Substitutions in an antibody Fv against the molybdopterin synthase sulfur carrier subunit

The target is the bacterial molybdopterin synthase sulfur carrier subunit.

Target sequence: MKIKVKGYFTLRKAMDNKAVLEIEMKNASLGDVLKDLSNRFGEGFSDLIFDPKTKEVKNHILILVNGRHYIFLPKRLATELKEGDEVALFPQIAGG

Starting Fv: VH: EVQLVQSGAEVKKPGASVKVSCKASGYTFTSYAIHWVRQAPGQGLEWIGGINPEDGYTIYRRKFQGRVTMTADTSTSTVYMELSSLRSEDTAVYYCARENHFLLDYWGQGTLVTVSS VL: DVQVTQSPSSLSASVGDRVTITCRSSQSVEMAPGFNPLSWYLHKPGKAPQLLIYEASNRASGVPDRFSGSGSGTDFTLTISSLQPEDFATYYCMQVYDDLLTFGQGTKVEIK

Here is the predicted structure of the unmutated complex.
Amino acid sequence: MKIKVKGYFTLRKAMDNKAVLEIEMKNASLGDVLKDLSNRFGEGFSDLIFDPKTKEVKNHILILVNGRHYIFLPKRLATELKEGDEVALFPQIAGG
Amino acid sequence: EVQLVQSGAEVKKPGASVKVSCKASGYTFTSYAIHWVRQAPGQGLEWIGGINPEDGYTIYRRKFQGRVTMTADTSTSTVYMELSSLRSEDTAVYYCARENHFLLDYWGQGTLVTVSS
Amino acid sequence: DVQVTQSPSSLSASVGDRVTITCRSSQSVEMAPGFNPLSWYLHKPGKAPQLLIYEASNRASGVPDRFSGSGSGTDFTLTISSLQPEDFATYYCMQVYDDLLTFGQGTKVEIK
């Protein structure tokens, strides 16, 4: 299945300034997509998203699945994605 | 119990500088950006800029570029805003506010800065 | 530069009235499909601004049901369904465009 990923602000920069990234994955949760992005873009990406101690998504990071914030989805990071789903990643307005 | 507590009122002369503090408590200080917003008498809210306490990254509205400096001290969980070359139109109440998911959820009590000769 | 215009600039109303305030942006607020980071704040003299509405239509914790928000793109509305004495204040919308925050000029609500 193909997943669209859009990073904004400093996250777009950390994703090599790609406006839209398409990822091919067979069976993937939102967490699996974030891990794949971390493998693709390295610590420059993962340090913006994940707390280095807890390994959890930083509290101020906004992750939308088809326009819905992942914290309001029943399975949160374990949410299974489908063909054509869109994941949008936002850092803080005052960068980081 | 998130709280932002600001320093007290200041009276300054034109040409001076002022440094306002904003001490945060009740949350992980480095996890959220802090913005500064002011309101001059008879005017609306005006965004000045913001700071990420994790790495010290700042962004300022172009109008204030060159006159404002924001800093953060993680050891005291305190953000500072310094405004230089003060003019009478800088008389305002200055607020700090915490950024959370593109909104300002908690605000300091405000600091009146009066610039008069 | 993004322009954010509130309408009206001021109004007088009686307790119990329905009040509607609009916020119009010169650029679309929508950052991603379905995501409009526009917020509404209440501000009384001598007090800190208070968040009322976030993401155009979501009521912040502790905000009474009489406050509601709607809109997307460039046009947004704050509605107070039955004005109370404690609601006279100045109301501001705030938008995010690129990495900049912009407040509307404010709407002063006065009780007749």

All structures and effects described here come from computation, and none has been measured in an experiment.

Step 1 makes H:Glu99→Trp and L:Met31→Asp in the starting Fv, our first reference (H: and L: mark the sequentially numbered heavy and light chains; unprefixed residues are the target's). The glutamate lies against Gln92 and Ile93 and hydrogen-bonds to the backbone of Ile93 and Ala94. The methionine contacts Phe9 and Phe90, and its backbone bonds to Tyr8. With these substitutions, predicted affinity falls. No reliable pose emerges, but tryptophan probably cannot replace the carboxylate's bonds, and aspartate is a poor partner for aromatic rings.

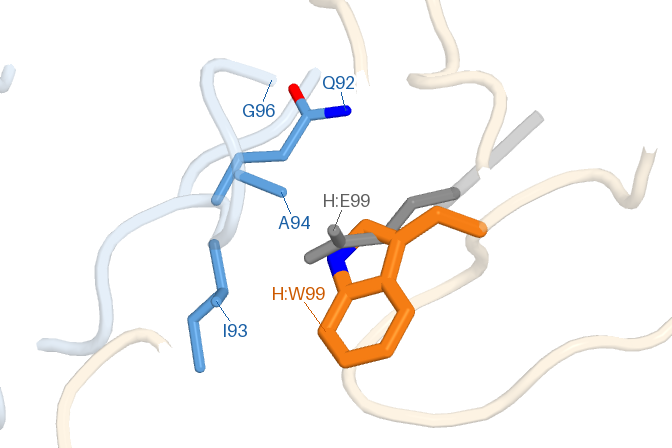
H:Glu99→Trp near Gln92, Ile93 and Ala94, with the old side chain gray, the new one orange and target residues blue. Each close-up shows one of several predicted models, with close polar atoms joined by dashes; the text goes by what most predictions agree on, which may be fewer bonds.

Step 2 tries H:Tyr32→Ser and H:Ala33→Leu. The tyrosine only brushes Asn59, His60 and Gln92, while the alanine rests on Gln92 and bonds to it through its own backbone. As long as this pair is included, the binder is expected to underperform the reference. Its placement is uncertain, so crowding of Gln92 by leucine is only a guess.

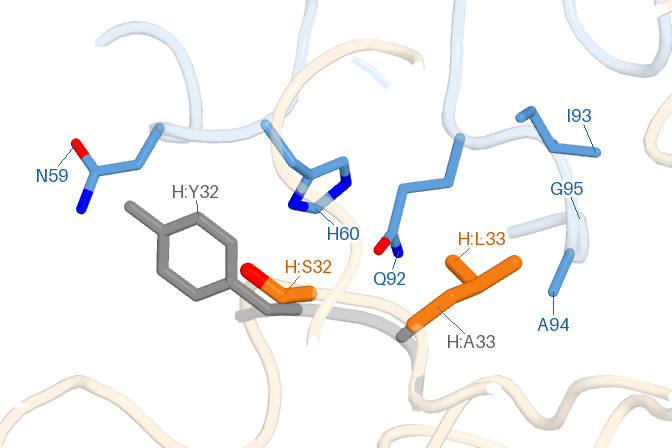
H:Ala33→Leu and H:Tyr32→Ser laid onto the reference pose, near Asn59, His60 and Gln92.

Step 3 makes L:Pro33→Lys and L:Gly34→Asn in CDR-L1. Both old residues graze Gly67, and the proline also grazes Glu86. With the pair applied, predicted binding is greatly enhanced, and this becomes the reference. L:Lys33 lies against Asn66 and Glu86, its backbone bonding to Glu86 and the Gly67 backbone, while L:Asn34 bonds to the Asn66 backbone. Replacing proline frees a backbone NH and asparagine adds an amide, which plausibly fastens the loop down. That apparently outweighs losses elsewhere, including the salt bridge from H:Glu54 to Lys58.

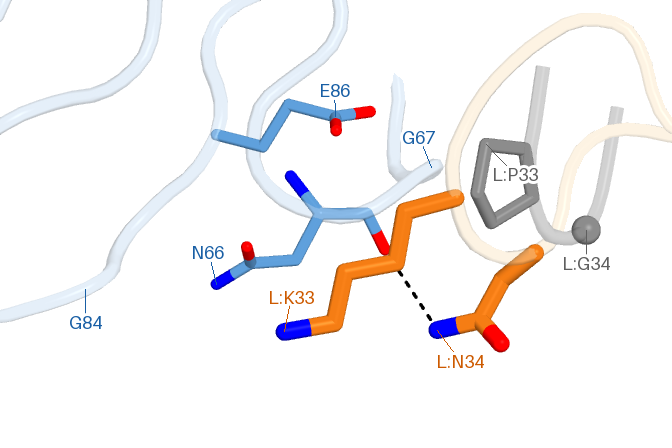
L:Pro33→Lys and L:Gly34→Asn beside Asn66, Gly67 and Glu86.

Step 4 tries H:Asp55→Asn and L:Asp99→Glu. The heavy-chain aspartate has no stable contact, and the light-chain one touches Phe9 and Gly95. The resulting sequence is predicted to bind more tightly and becomes the reference. L:Glu99 keeps the Phe9 contact, and both H:Asn55 and H:Asn52 now bond to the Gly95 backbone. An amide can donate a hydrogen bond where a carboxylate cannot, which may suit the target's C-terminal tail, though either substitution could be responsible.

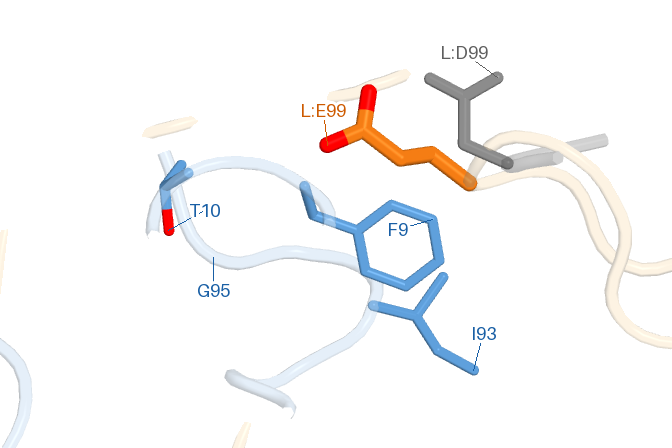
L:Asp99→Glu near Phe9, Thr10 and Gly95.

Step 5 pairs H:Tyr57→Asn with L:Met31→Ser. The tyrosine covers Ala94, Gly95 and Gly96, and the methionine spans Phe9 and Phe90. The binder is modified at both sites, and its computed affinity drops. H:Asn57 hardly reaches the tail, and L:Ser31 keeps Phe90 and the backbone bond to Tyr8 but loses Phe9. These short polar side chains probably bury too little surface.

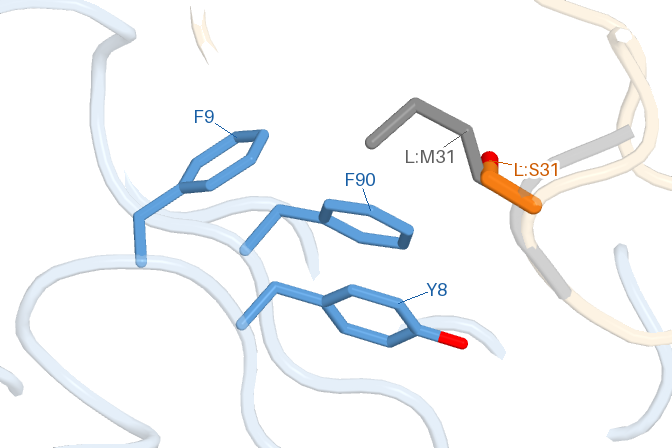
L:Met31→Ser beside Tyr8, Phe9 and Phe90.

Step 6 makes L:Met31→Tyr and L:Phe35→Asp. The methionine sits on Phe9 and Phe90, and the phenylalanine on Leu62, Leu64 and Phe90. While it carries both, the binder is expected to fall far short of the reference. There is no dependable structure to inspect, but a charge on this hydrophobic strand surface should be costly, and tyrosine may fit less readily than flexible methionine.

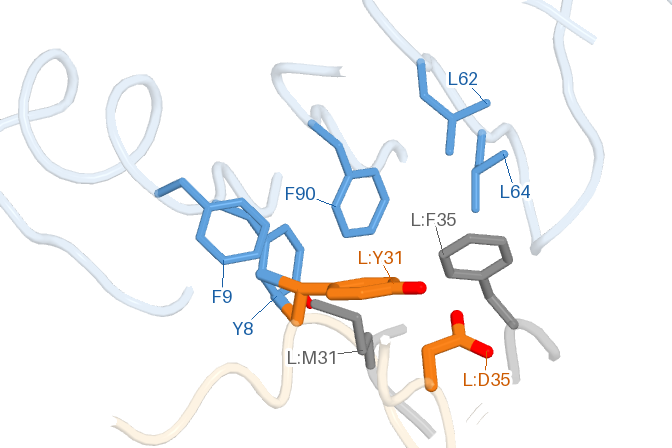
L:Met31→Tyr and L:Phe35→Asp with Phe9, Leu62, Leu64 and Phe90.

Step 7 tries L:Asn36→Tyr and L:Leu100→Ser. The asparagine makes no lasting contact, and the leucine just grazes Ile93. With these applied, predicted binding is about the same, and the reference stays. Neither new residue engages the target any further, suggesting that both positions are peripheral. The bond from H:Asn55 to Gly95 disappears without evident cost.

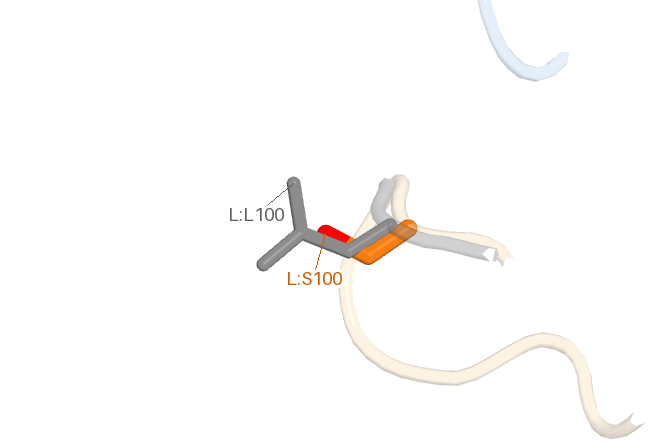
L:Leu100→Ser, with no target residue near enough to draw.

Step 8 combines H:Asn55→Leu and L:Glu99→Met. The asparagine bonds to the Gly95 backbone, and the glutamate touches Phe9. This sequence is predicted to bind far more loosely. L:Met99 contacts Phe9 and Ile93, but H:Leu55 finds no steady partner, H:Asn52 loses its Gly95 bond, and H:Tyr57 leaves Ala94. Given step 7, the wider disturbance around the tail is a likelier cause than loss of the H:Asn55 bond alone.

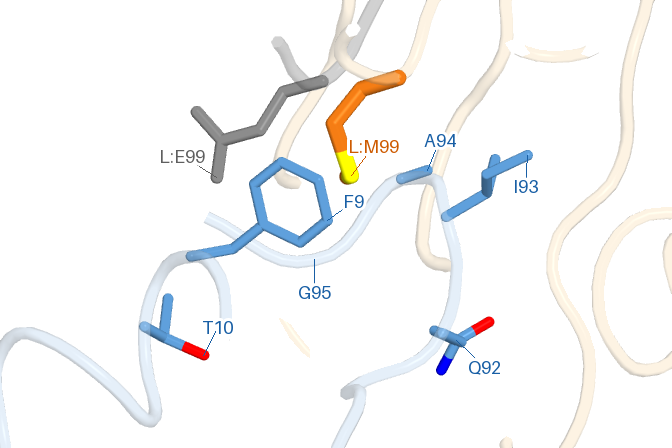
L:Glu99→Met near Phe9, Thr10 and Ile93.

Step 9 makes H:Glu99→Tyr and L:Glu99→Ile. The heavy-chain glutamate holds the backbone of Ile93 and Ala94, and the light-chain one rests on Phe9. Through these substitutions, modelled affinity falls sharply. H:Tyr99 retains only packing against Ile93, while L:Ile99 touches Phe9 and Ala94. Neighbouring hydrogen bonds to Gln92 and Gly95 also vanish. Nonpolar contact seems a poor exchange for bonds to the tail.

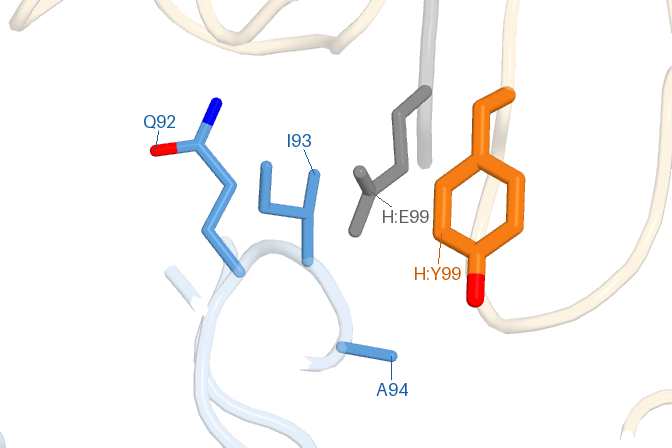
H:Glu99→Tyr beside Gln92, Ile93 and Ala94.

Step 10 tries H:Ser31→Asp and L:Asn34→Leu. The serine's backbone bonds to His60 in this reference, and the asparagine bonds to the Asn66 backbone. As long as both substitutions are present, the binder is expected to trail the reference. H:Asp31 keeps the His60 bond and adds a bond to Asn59, whereas L:Leu34 merely skims Asn66 and Gly67. The missing amide is the more apparent explanation, though it is not tested alone.

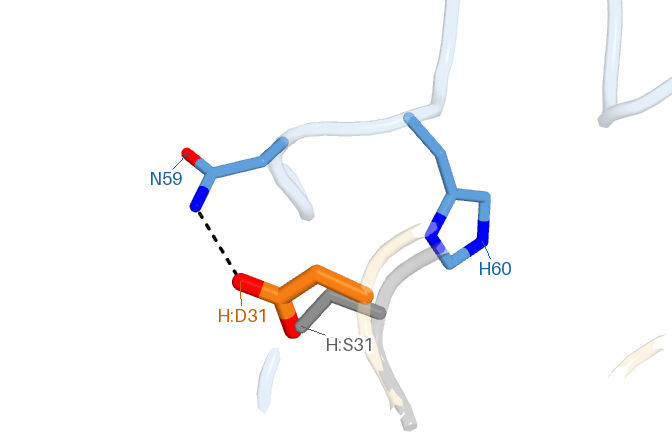
H:Ser31→Asp next to Asn59 and His60.

Step 11 pairs H:Tyr32→Ile with H:Phe102→Leu. The tyrosine scarcely meets Asn59 and Gln92, while the phenylalanine sits among Phe9, Leu62, Phe90 and Ile93. With both applied, computed binding is enhanced, making this the reference. H:Ile32 packs against His60, H:Leu102 keeps all those partners except Leu62, and the H:Ser31 backbone bonds to Gln92. The smaller aliphatic side chains may let the loops settle more snugly.

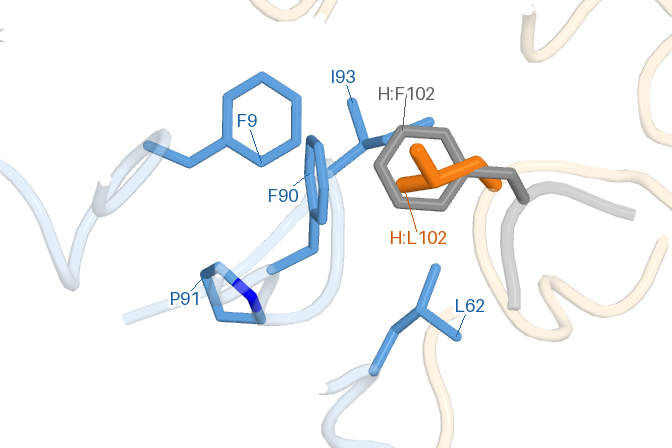
H:Phe102→Leu among Phe9, Leu62, Phe90 and Ile93.

Step 12 makes H:Ile32→Tyr and L:Asn34→Gly, restoring the starting residues. The isoleucine contacts His60, and the asparagine bonds to the Asn66 backbone. The sequence containing these reversions is predicted to bind more loosely. Tyrosine only brushes Gln92, glycine only brushes Gly67, and H:Ser31 loses its Gln92 bond. The lost contacts at His60, Asn66 or Gln92 could each contribute.

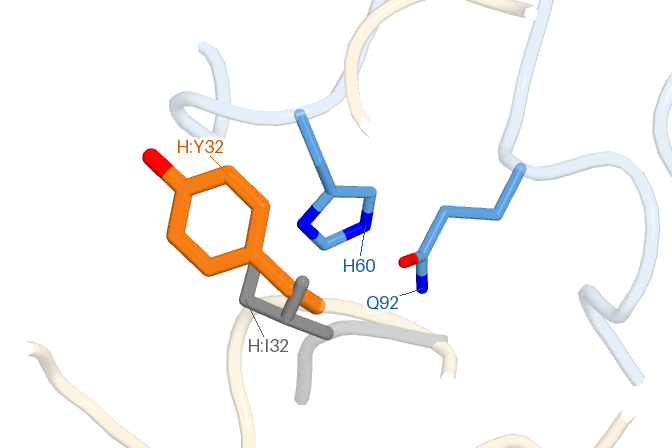
H:Ile32→Tyr near His60 and Gln92.

Step 13 tries H:Ala33→Leu and H:Tyr57→Gln. The alanine fits against Gln92, and the tyrosine lies along Ala94 to Gly96. Modified this way, the binder loses much of its predicted affinity. H:Leu33 reaches Gln92, Ile93 and Ala94 but lacks the backbone bond to Gln92, and H:Gln57 touches only Gly95. H:His35 also loses Ile93, and H:Glu99 its bond to Ala94. Leucine may wedge the tail out of place, consistent with step 2, while glutamine covers less of it.

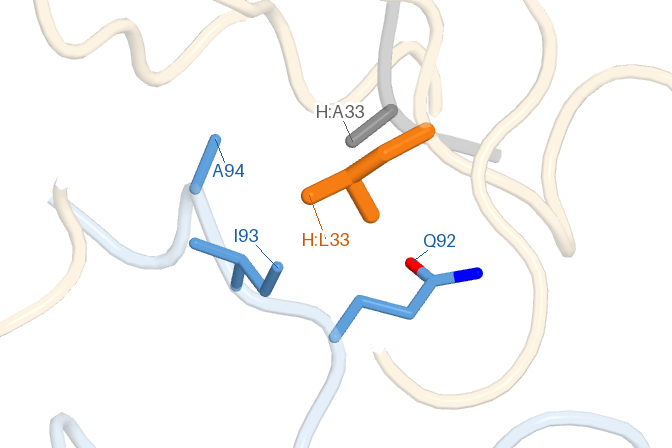
H:Ala33→Leu beside Gln92, Ile93 and Ala94.

Step 14 combines H:Tyr57→Asp and L:Lys33→Pro. The tyrosine covers the tail's tip, and the lysine engages Asn66, Gly67 and Glu86. With this pair included, the binder is expected to lag far behind the reference. H:Asp57 hardly meets Gly95, L:Pro33 keeps only packing against Glu86, and L:Asn34 loses its Asn66 bond. Proline probably undoes the loop's hydrogen bonding, and aspartate offers no ring for the tail to lie on.

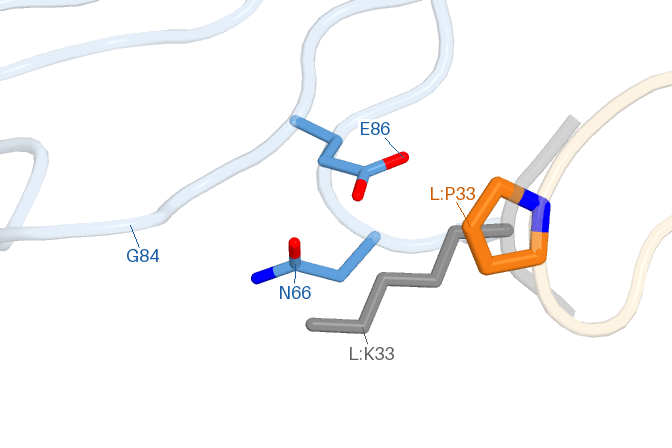
L:Lys33→Pro near Asn66, Gly84 and Glu86.

Step 15 makes L:Phe35→Tyr and L:Leu101→Tyr. The phenylalanine contacts Leu62, Leu64 and Phe90, and the leucine contacts Ile93. With these applied, predicted binding is greatly reduced. Both tyrosines keep the same partners, and only the H:Ile32 contact with His60 goes, so the contacts do not explain so large a drop. A buried hydroxyl or excess bulk is one possibility.

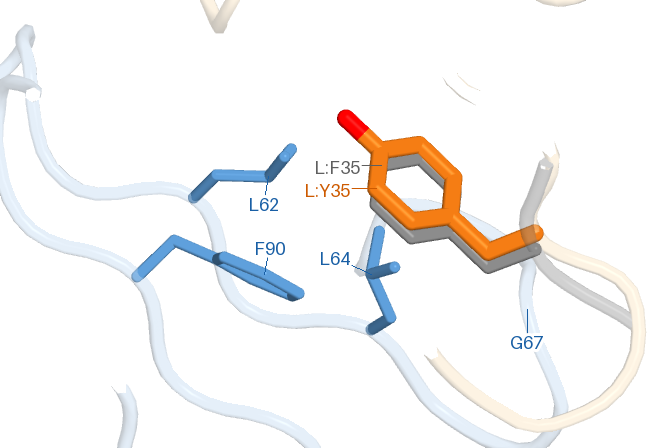
L:Phe35→Tyr with Leu62, Leu64, Gly67 and Phe90.

Step 16 tries H:Gly50→Val and L:Asn34→Leu. The glycine just reaches Ala94, and the asparagine bonds to the Asn66 backbone. This sequence is computed to bind far more loosely. L:Leu34 again forfeits that bond. H:Val50 presses on Ala94, while H:Ile59 shifts from Ala94 to Ile93 and H:Tyr57 loses Gly95. Valine may displace the tail, compounding the loss in CDR-L1.

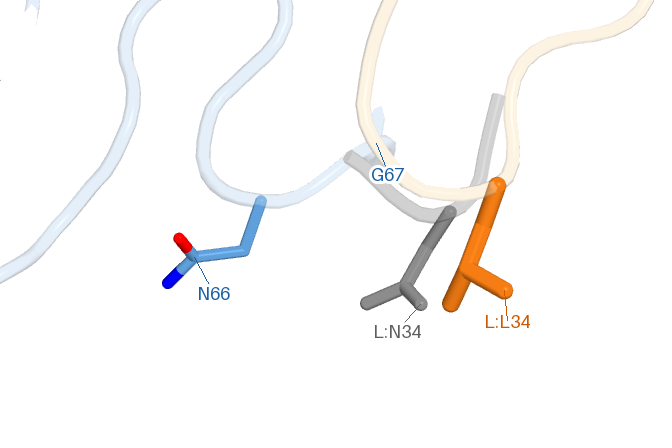
L:Asn34→Leu beside Asn66 and Gly67.

The best design overall comes from step 11 and is predicted to bind far better than the start, with a confidently modelled interface. It carries H:Tyr32→Ile, H:Asp55→Asn, H:Phe102→Leu, L:Pro33→Lys, L:Gly34→Asn and L:Asp99→Glu.

Final Fv: VH: EVQLVQSGAEVKKPGASVKVSCKASGYTFTSIAIHWVRQAPGQGLEWIGGINPENGYTIYRRKFQGRVTMTADTSTSTVYMELSSLRSEDTAVYYCARENHLLLDYWGQGTLVTVSS VL: DVQVTQSPSSLSASVGDRVTITCRSSQSVEMAKNFNPLSWYLHKPGKAPQLLIYEASNRASGVPDRFSGSGSGTDFTLTISSLQPEDFATYYCMQVYDELLTFGQGTKVEIK

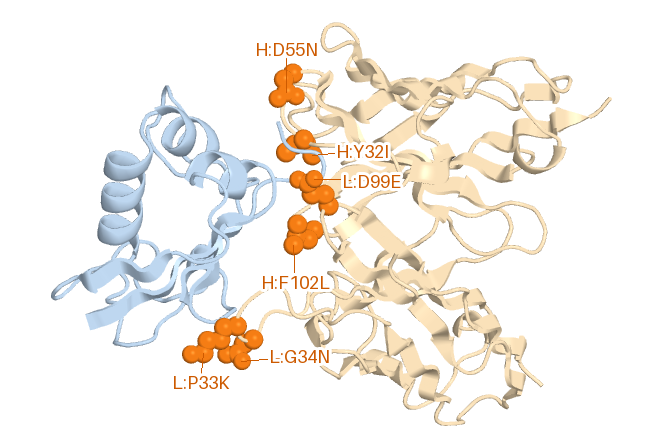
The final complex, with the target pale blue, the binder pale orange and side chains that differ from the start as orange spheres.

Because substitutions come in pairs, preferences at single positions remain inferences. Along the tail from Gln92 to Gly96, the predictions favor polar side chains that bond to backbone, namely H:Glu99, H:Asn52 and H:Asn55, with the H:Tyr57 ring as a cover. They favor small residues at H:33 and H:50 to leave room, and H:His35, L:Val96 and L:Leu101 around Ile93.

On the patch formed by Phe9, Leu62, Leu64 and Phe90, they favor the nonpolar L:Met31, L:Phe35 and H:Leu102, with L:Glu99 beside Phe9 and H:Ile32 on nearby His60. At Asn66, Gly67 and Glu86, they favor the available backbone of L:Lys33 and the amide of L:Asn34. They weigh against proline at L:33, polar replacements at L:31, L:35 and H:57, and added bulk around the tail, especially where it costs hydrogen bonds.